# A minibinder interface with a putative lumazine-binding protein

The target was a putative bacterial lumazine-binding protein.

Target sequence: MKRYLFFLLLIVSFCLHAQTEDEKAAKQAIIQFFEGFHQKDSAMMQQVVHKDIILQTTFVNKEGKAQLRTQDASGFINAVVSRAESPVWQEKILSYNVQVDGTMANVWTPYEFWLDGKFLHCGVNSFQLFKDNGQWKIIYLIDTRRKQDCKQ

Starting minibinder: MKNIFKELDAFGYNFPENINKENAEKLLEKVKKELKEMGIKKITDENEEKARKLLKEEGKKYNVDVDKLEDEEIEIILFLLVGSIVEEQ

Modelled complex:
């Protein structure tokens, strides 16, 4: 009985460590994505972006109708790195809520978007990630955009 | 003038299909010039409404109905125009 309990405790400790490392790595992929965004560094962003990424945004238009837009992901990254130094673009990430299940992760990030220190919109980024050969890569990103009822 | 419309599209903003792009480009060049003459170097809470009004009023002259844009599309256009003024200096 003592030997089975000891080995069971070692197995549980190893599983908790593996889960915690995956959560840290999935979060770090999102941190790196935003570091690349802010630094206008396409290589930094592309390291954590899957080649088949889908990029979308949803908002309520001025007529009160929900809209869904699909963006060209390579066009998005190119626009990030080619933008002028002014205005200064800032995505302020308010929190990271991470879930991992095997080779899949979700990272939910409430955020604010600012231009030249002036508030533009808030929302949430929903990132879906896939563990590709030991590396977490974003396969889907959808965000919401609104002026009011910002999350914290 | 850079292709502001390609930049807007890349970041998930849209220009309504019924807006003539050539007229919109002329409008944006005119508004950029006027904002520069007003000495605006940054969009602020104090000058935003004036800049919005300018875009709407000049839009009529270029046959561009600015009221068909989403509010945030107007905002980001103004930030990008002022940003391009700053980059020229």
């Amino acid at each position: 009985m003592k030997r089975y309990l000891f080995f069971l405790l070692l197995i549980v400790s190893f599983c908790l460590h593996a889960q915690t490392e995956d959560e840290k790595a999935a979060k770090q992929a999102i941190i790196q994505f935003f570091e690349g965004f802010h630094q206008k560094d396409s290589a930094m962003m592309q390291q954590v972006v899957h080649k088949d990424i889908i990029l979308q945004t949803t908002f309520v238009n001025k007529e009160g109708k929900a809209q869904l837009r699909t963006q060209d992901a390579s066009g998005f990254i190119n626009a990030v790195v080619s933008r002028a130094e002014s205005p200064v673009w800032q995505e302020k990430i308010l929190s990271y809520n991470v879930q991992v299940d095997g080779t899949m992760a979700n990272v939910w990030t409430p955020y604010e978007f600012w231009l030249d220190g002036k508030f533009l919109h808030c929302g949430v980024n929903s990132f879906q990630l896939f563990k590709d050969n030991g590396q977490w890569k974003i396969i889907y990103l959808i965000d919401t955009r609104r002026k009011q009822d910002c999350k914290q | 003038m850079k292709n502001i419309f390609k930049e807007l599209d890349a970041f998930g903003y849209n220009f309504p299909e019924n807006i003539n792009k050539e007229n919109a480009e002329k409008l944006l060049e005119k508004v950029k010039k006027e904002l520069k003459e007003m000495g605006i170097k940054k969009i602020t809470d104090e000058n935003e409404e004036k800049a919005r009004k300018l875009l709407k009023e000049e839009g009529k002259k270029y046959n561009v109905d600015v009221d068909k844009l989403e509010d945030e599309e107007i905002e980001i256009i103004l930030f990008l125009l002022v940003g391009s003024i700053v980059e020229e200096q």

All structures and effects on binding came from computational prediction, not measurement.

## The binder's outer helices and first loop

E87R was predicted to leave binding about as it was in the starting design, the initial reference. Either side chain, in the binder's fourth helix, rested against target A84, suggesting that this contact was indifferent to charge.

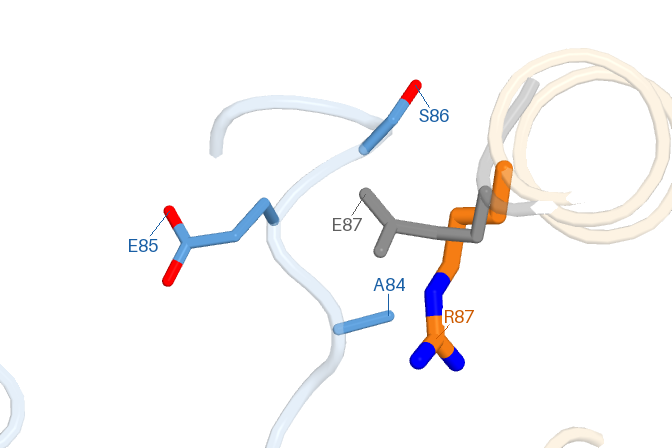
E87R beside target A84, E85 and S86, with the old side chain gray, the new one orange and target residues blue. Each close-up shows one of several predicted models, with close polar atoms joined by dashes; the discussion ignores those that don't recur across predictions.

When introduced into the first loop, G12R had little effect on predicted binding. Glycine's backbone hydrogen bond to target R69 gave way to hydrogen bonds with Q56 and Q71 and a salt bridge with D143. Nearby positive charge on target R145, and contacts lost by binder A10 and F11, may have offset these gains.

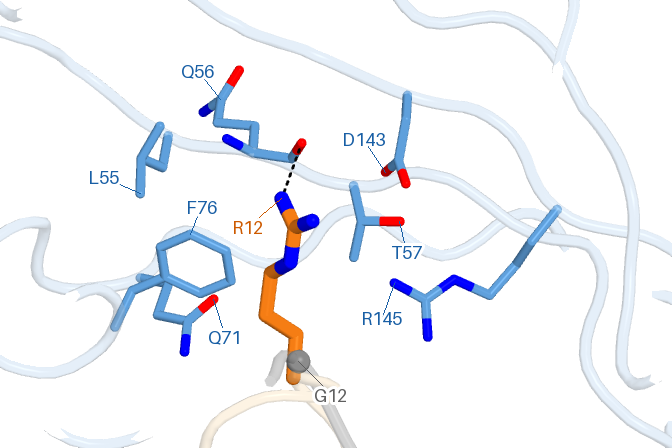
G12R among target Q56, T57, Q71, D143 and R145.

Together, F11I and E48D appeared in the model to compromise binding. In the first helix, F11 had lain against target F76, A79, V80 and W89; the smaller isoleucine no longer reached A79 or V80. D48 kept the salt bridge to target K118, although binder D45 lost its own. Reduced hydrophobic packing was a plausible cause, but neither mutation was tested alone.

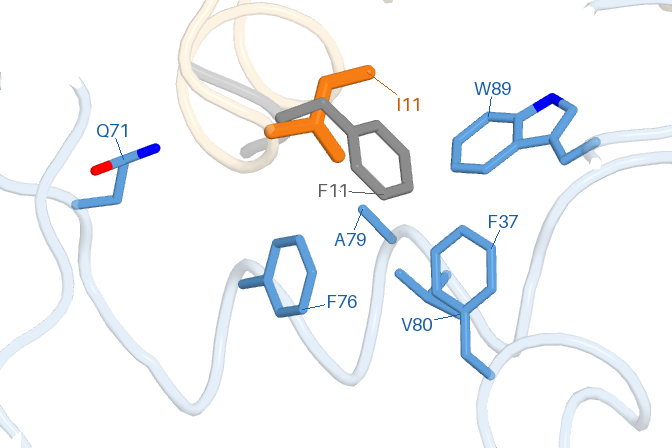
F11I with target F76, A79, V80 and W89.

## The binder's loops and acidic contacts

In the E70T mutant, predicted binding was weaker than in the reference. This loop glutamate had stretched along target F59, N61 and K62 and hydrogen-bonded to the K62 backbone. Threonine only touched K62, probably because it was too short to do more. The mutation was dropped.

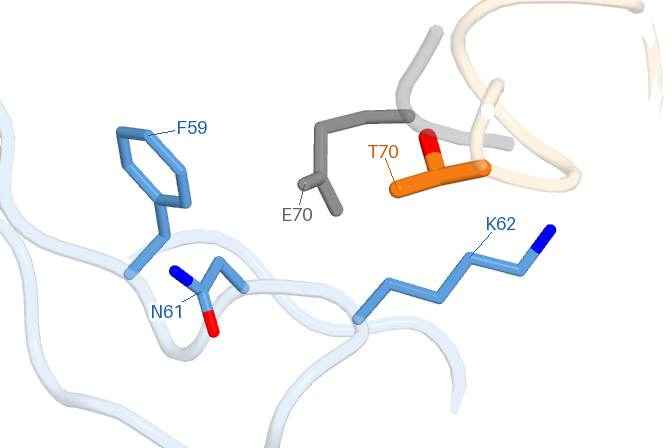
E70T beside target F59, N61 and K62.

Combining G12Q and F79M left computed binding essentially unchanged. Q12 hydrogen-bonded to target T57 and Q71 instead of R69. In the fourth helix, methionine preserved the ring's contacts with target L115 and K118 but missed P87. The mutant seemed to trade contacts without net benefit.

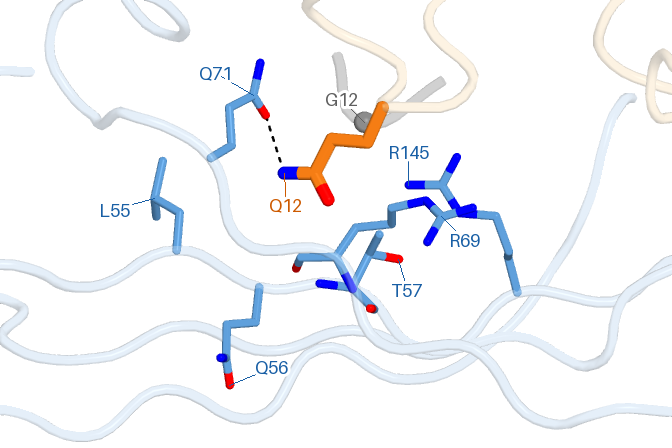
G12Q near target T57, R69 and Q71.

E48Q, in the third helix, made little difference to predicted binding. Neutral glutamine gave up the salt bridge and only grazed target K118. That bridge therefore looked dispensable, perhaps because binder D45 also paired with this lysine.

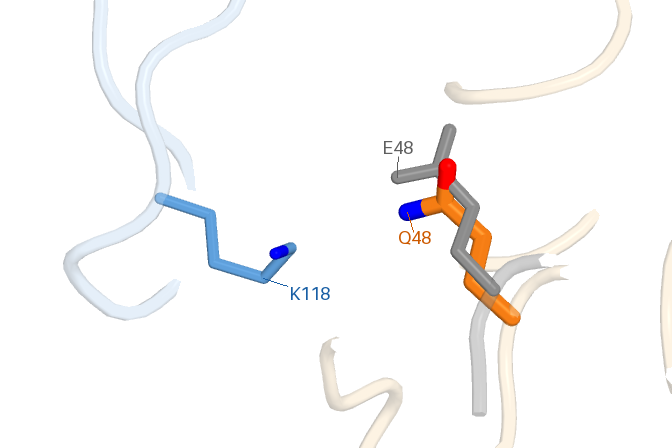
E48Q beside target K118.

## The binder's fourth helix and the loop before it

E75K with L80Q appeared to compromise predicted binding and was not kept. Binder E75 had lain against target L120 and formed a salt bridge with K147; lysine lost both and brought like charges together. Q80 settled against target P87, which leucine had only brushed. Repulsion was the likelier culprit, even though binder D71 now paired with K147.

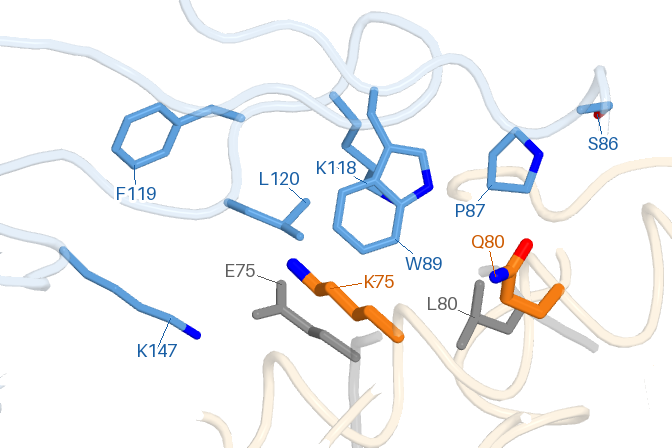
E75K and L80Q with target P87, W89, L120 and K147.

In the L80I mutant, modelled binding was about as strong as in the reference. Leucine had made marginal contact with target P87 and W89, and isoleucine merely skimmed P87. Neither isomer seemed to contribute much directly.

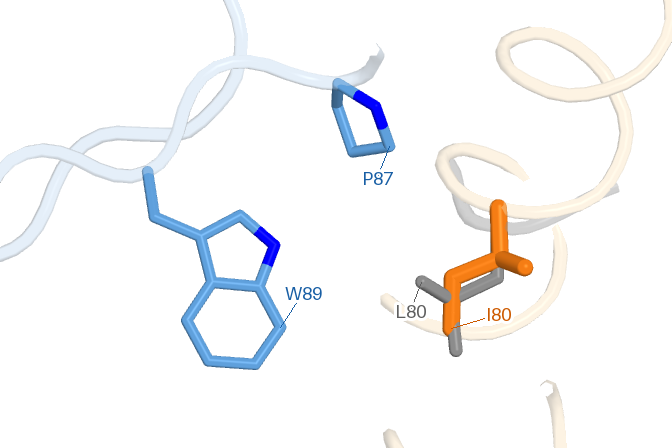
L80I near target P87 and W89.

The loop mutation K68E left predicted binding much as it was. An acid might have attracted target K62, but glutamate, like lysine, hardly reached it and formed no salt bridge.

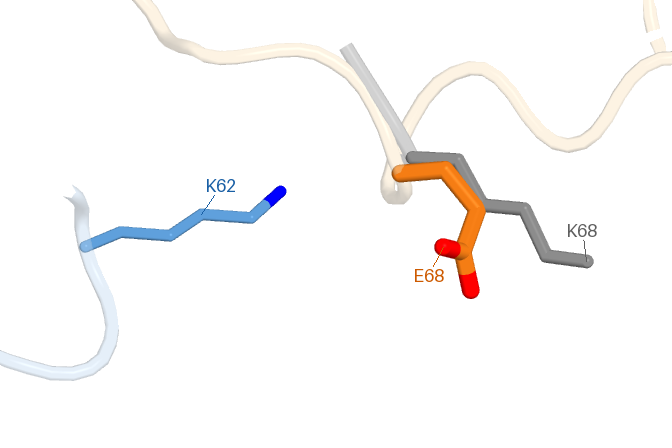
K68E near target K62.

## The binder's first helix and its partners across the interface

Introducing F11Y and L69E had no appreciable effect on computed binding. Tyrosine retained the ring's packing and added hydrogen bonds to the backbone of target A79 and V80. Binder position 69 held target K62 through its own backbone, which likely explained its tolerance of a new side chain.

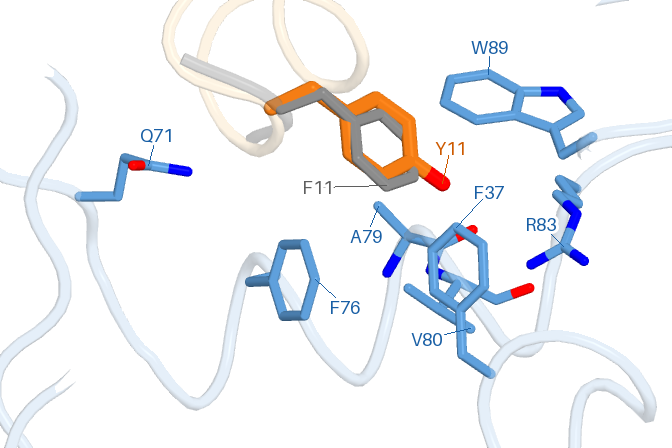
F11Y among target F76, A79, V80 and W89.

F11I with E72H appeared to compromise predicted binding severely. Isoleucine again lost target A79 and V80. In the fourth helix, E72 had pressed against target L120 and H121 and hydrogen-bonded to H121, whereas histidine only brushed F59 and L120. The penalty exceeded that of F11I with E48D, suggesting that E72 mattered.

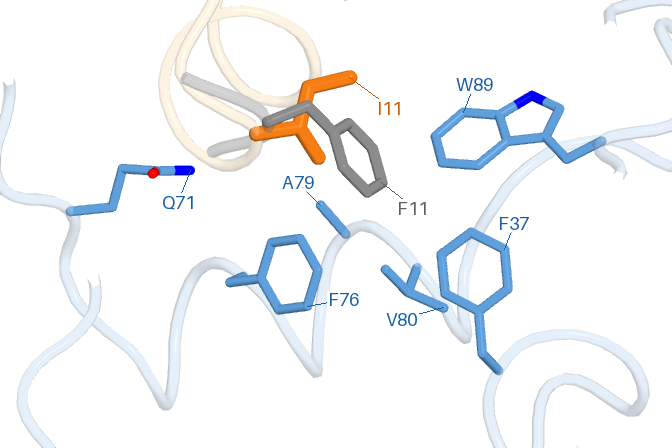
F11I facing target F76, A79, V80 and W89.

In the mutant carrying N3Q and K6F, predicted binding was stronger, and it became the reference. Neither first-helix position had held a consistent target contact. The longer Q3 now hydrogen-bonded to target S82, while F6 lay across N78 and A79, an exposed helical surface suited to a flat ring.

Binder E7 also engaged target R83, A84 and W89, while F11 left F76, A79 and V80 and lay against W89, F113 and L120. Similar departures of F11 had accompanied neutral mutants, so the new contacts at positions 3 and 6 more likely explained the gain, though their shares were unresolved.

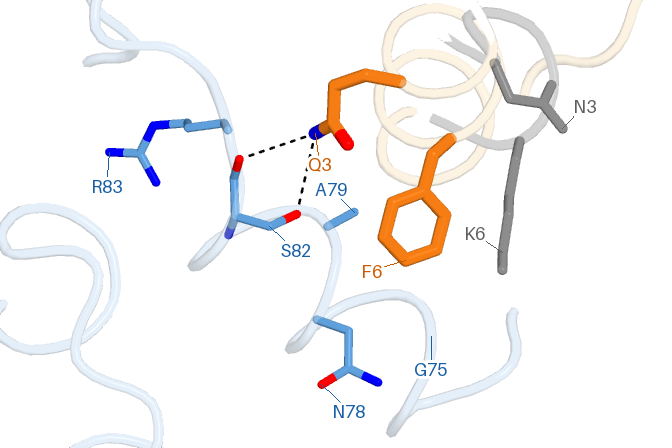
N3Q and K6F along target N78, A79 and S82.

Adding D9T strengthened predicted binding further, and this mutant became the reference. Both residues bonded to target Q71 through their backbone. Binder Y13 gained contact with target R69, while Q3 lost one hydrogen bond to S82. These small changes did not clearly explain the improvement.

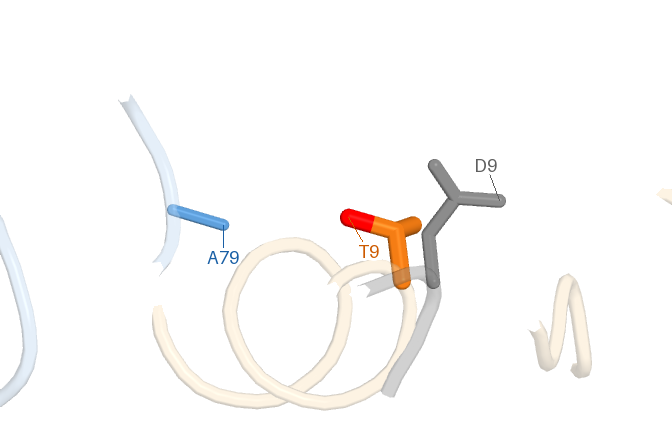
D9T near target A79.

## The target's K118 region and the binder's first helix

When introduced together, D45W and E75W greatly impaired modelled binding. Binder D45, in a loop, had formed a salt bridge with target K118, and E75 in this reference bridged both K118 and K147. W45 found no lasting contact, and W75 simply leaned on K118. Aromatic bulk apparently could not replace the charge pairing.

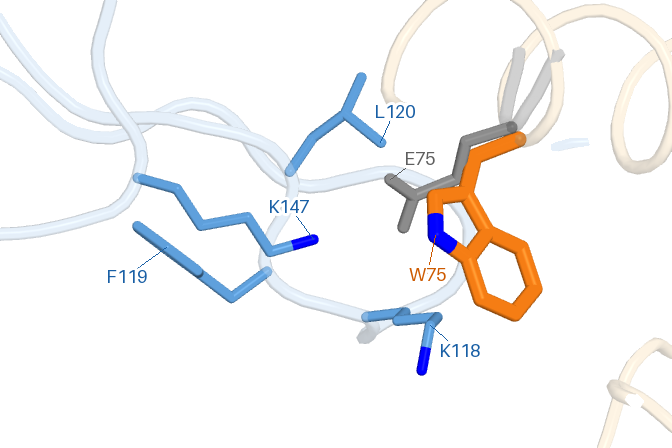
E75W beside target K118, L120 and K147.

F6L appeared neutral for predicted binding, and F6 stayed. Leucine kept the contact with target A79 but not N78, suggesting that hydrophobic coverage of A79 mattered more than an aromatic ring.

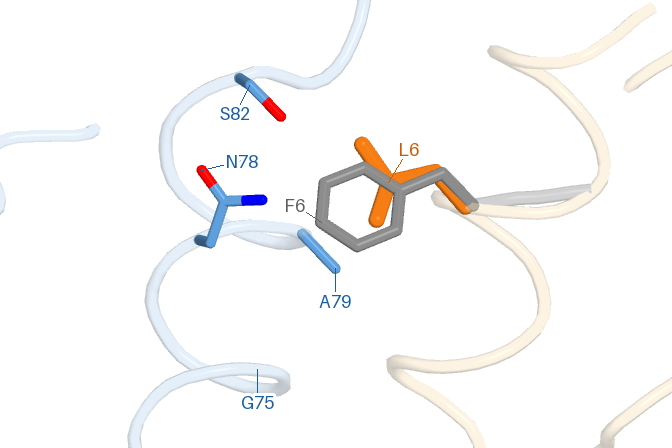
F6L beside target N78 and A79.

In the mutant combining Q3M and F11I, predicted binding was far weaker than in the reference. Methionine touched target S82 but lost glutamine's hydrogen bond to its backbone. Isoleucine kept target W89 and F113 but lost L120, and binder G12 and Y13 released target R69. Every mutant containing F11I had now fared worse, implicating it without isolating it.

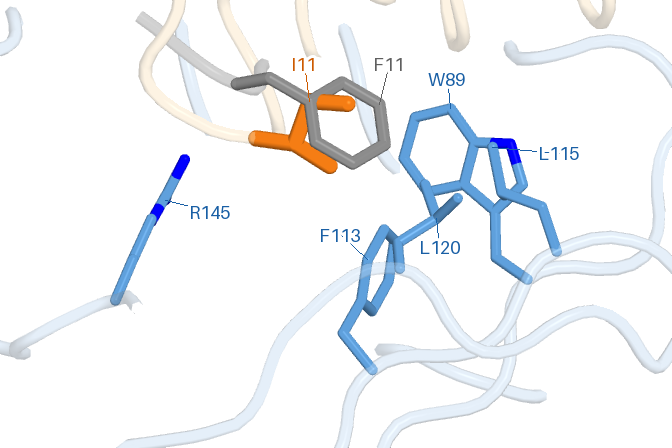
F11I among target W89, F113 and L120.

K42R left computed binding about the same and was not adopted. The loop lysine had rested on target D116 and hydrogen-bonded to its backbone, whereas arginine scarcely touched it. That contact was apparently peripheral.

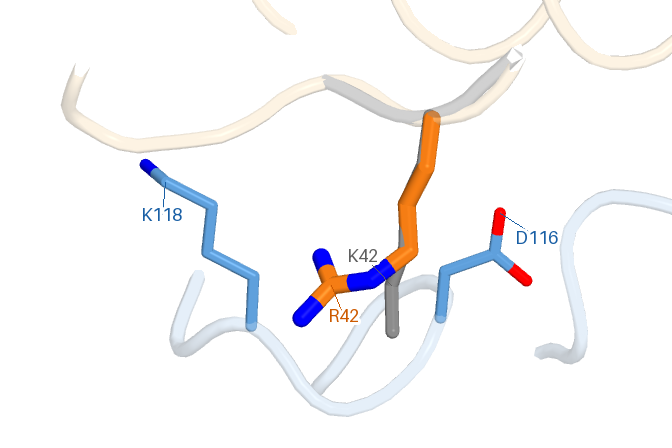
K42R near target D116 and K118.

## The interface as a whole

The best design carried N3Q, K6F and D9T. It was predicted to bind far better than the starting design, with a confidently modelled interface.

Final minibinder: MKQIFFELTAFGYNFPENINKENAEKLLEKVKKELKEMGIKKITDENEEKARKLLKEEGKKYNVDVDKLEDEEIEIILFLLVGSIVEEQ

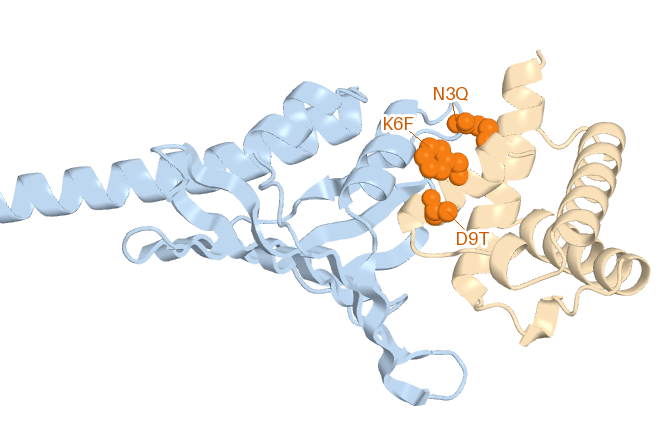
The final complex, with the target pale blue, the binder pale orange and side chains that differ from the start shown as orange spheres.

The predictions favored a first helix anchored along the target's own helix: a hydrogen-bonding glutamine at binder position 3 facing target S82, and phenylalanine or leucine at 6 covering A79. Threonine was preferred to aspartate at 9, for unclear reasons. Position 11 appeared to need an aromatic ring beside target W89, with phenylalanine retained and tyrosine tolerated in the earlier reference.

They also favored glutamates at binder position 70 along target F59, N61 and K62, at 72 against H121 and R145, and at 75 between K118 and K147, where D45 supplied another salt bridge to K118. Only E70 was tested alone; the evidence for the others came from paired mutations. Binder positions 12, 42, 48, 68, 69, 79, 80 and 87 each tolerated at least one substitution without gain.

The predictions argued against isoleucine at 11, threonine at 70, histidine at 72, positive charge at 75 facing target K147, and exchanging the acids at 45 and 75 for bulky aromatics.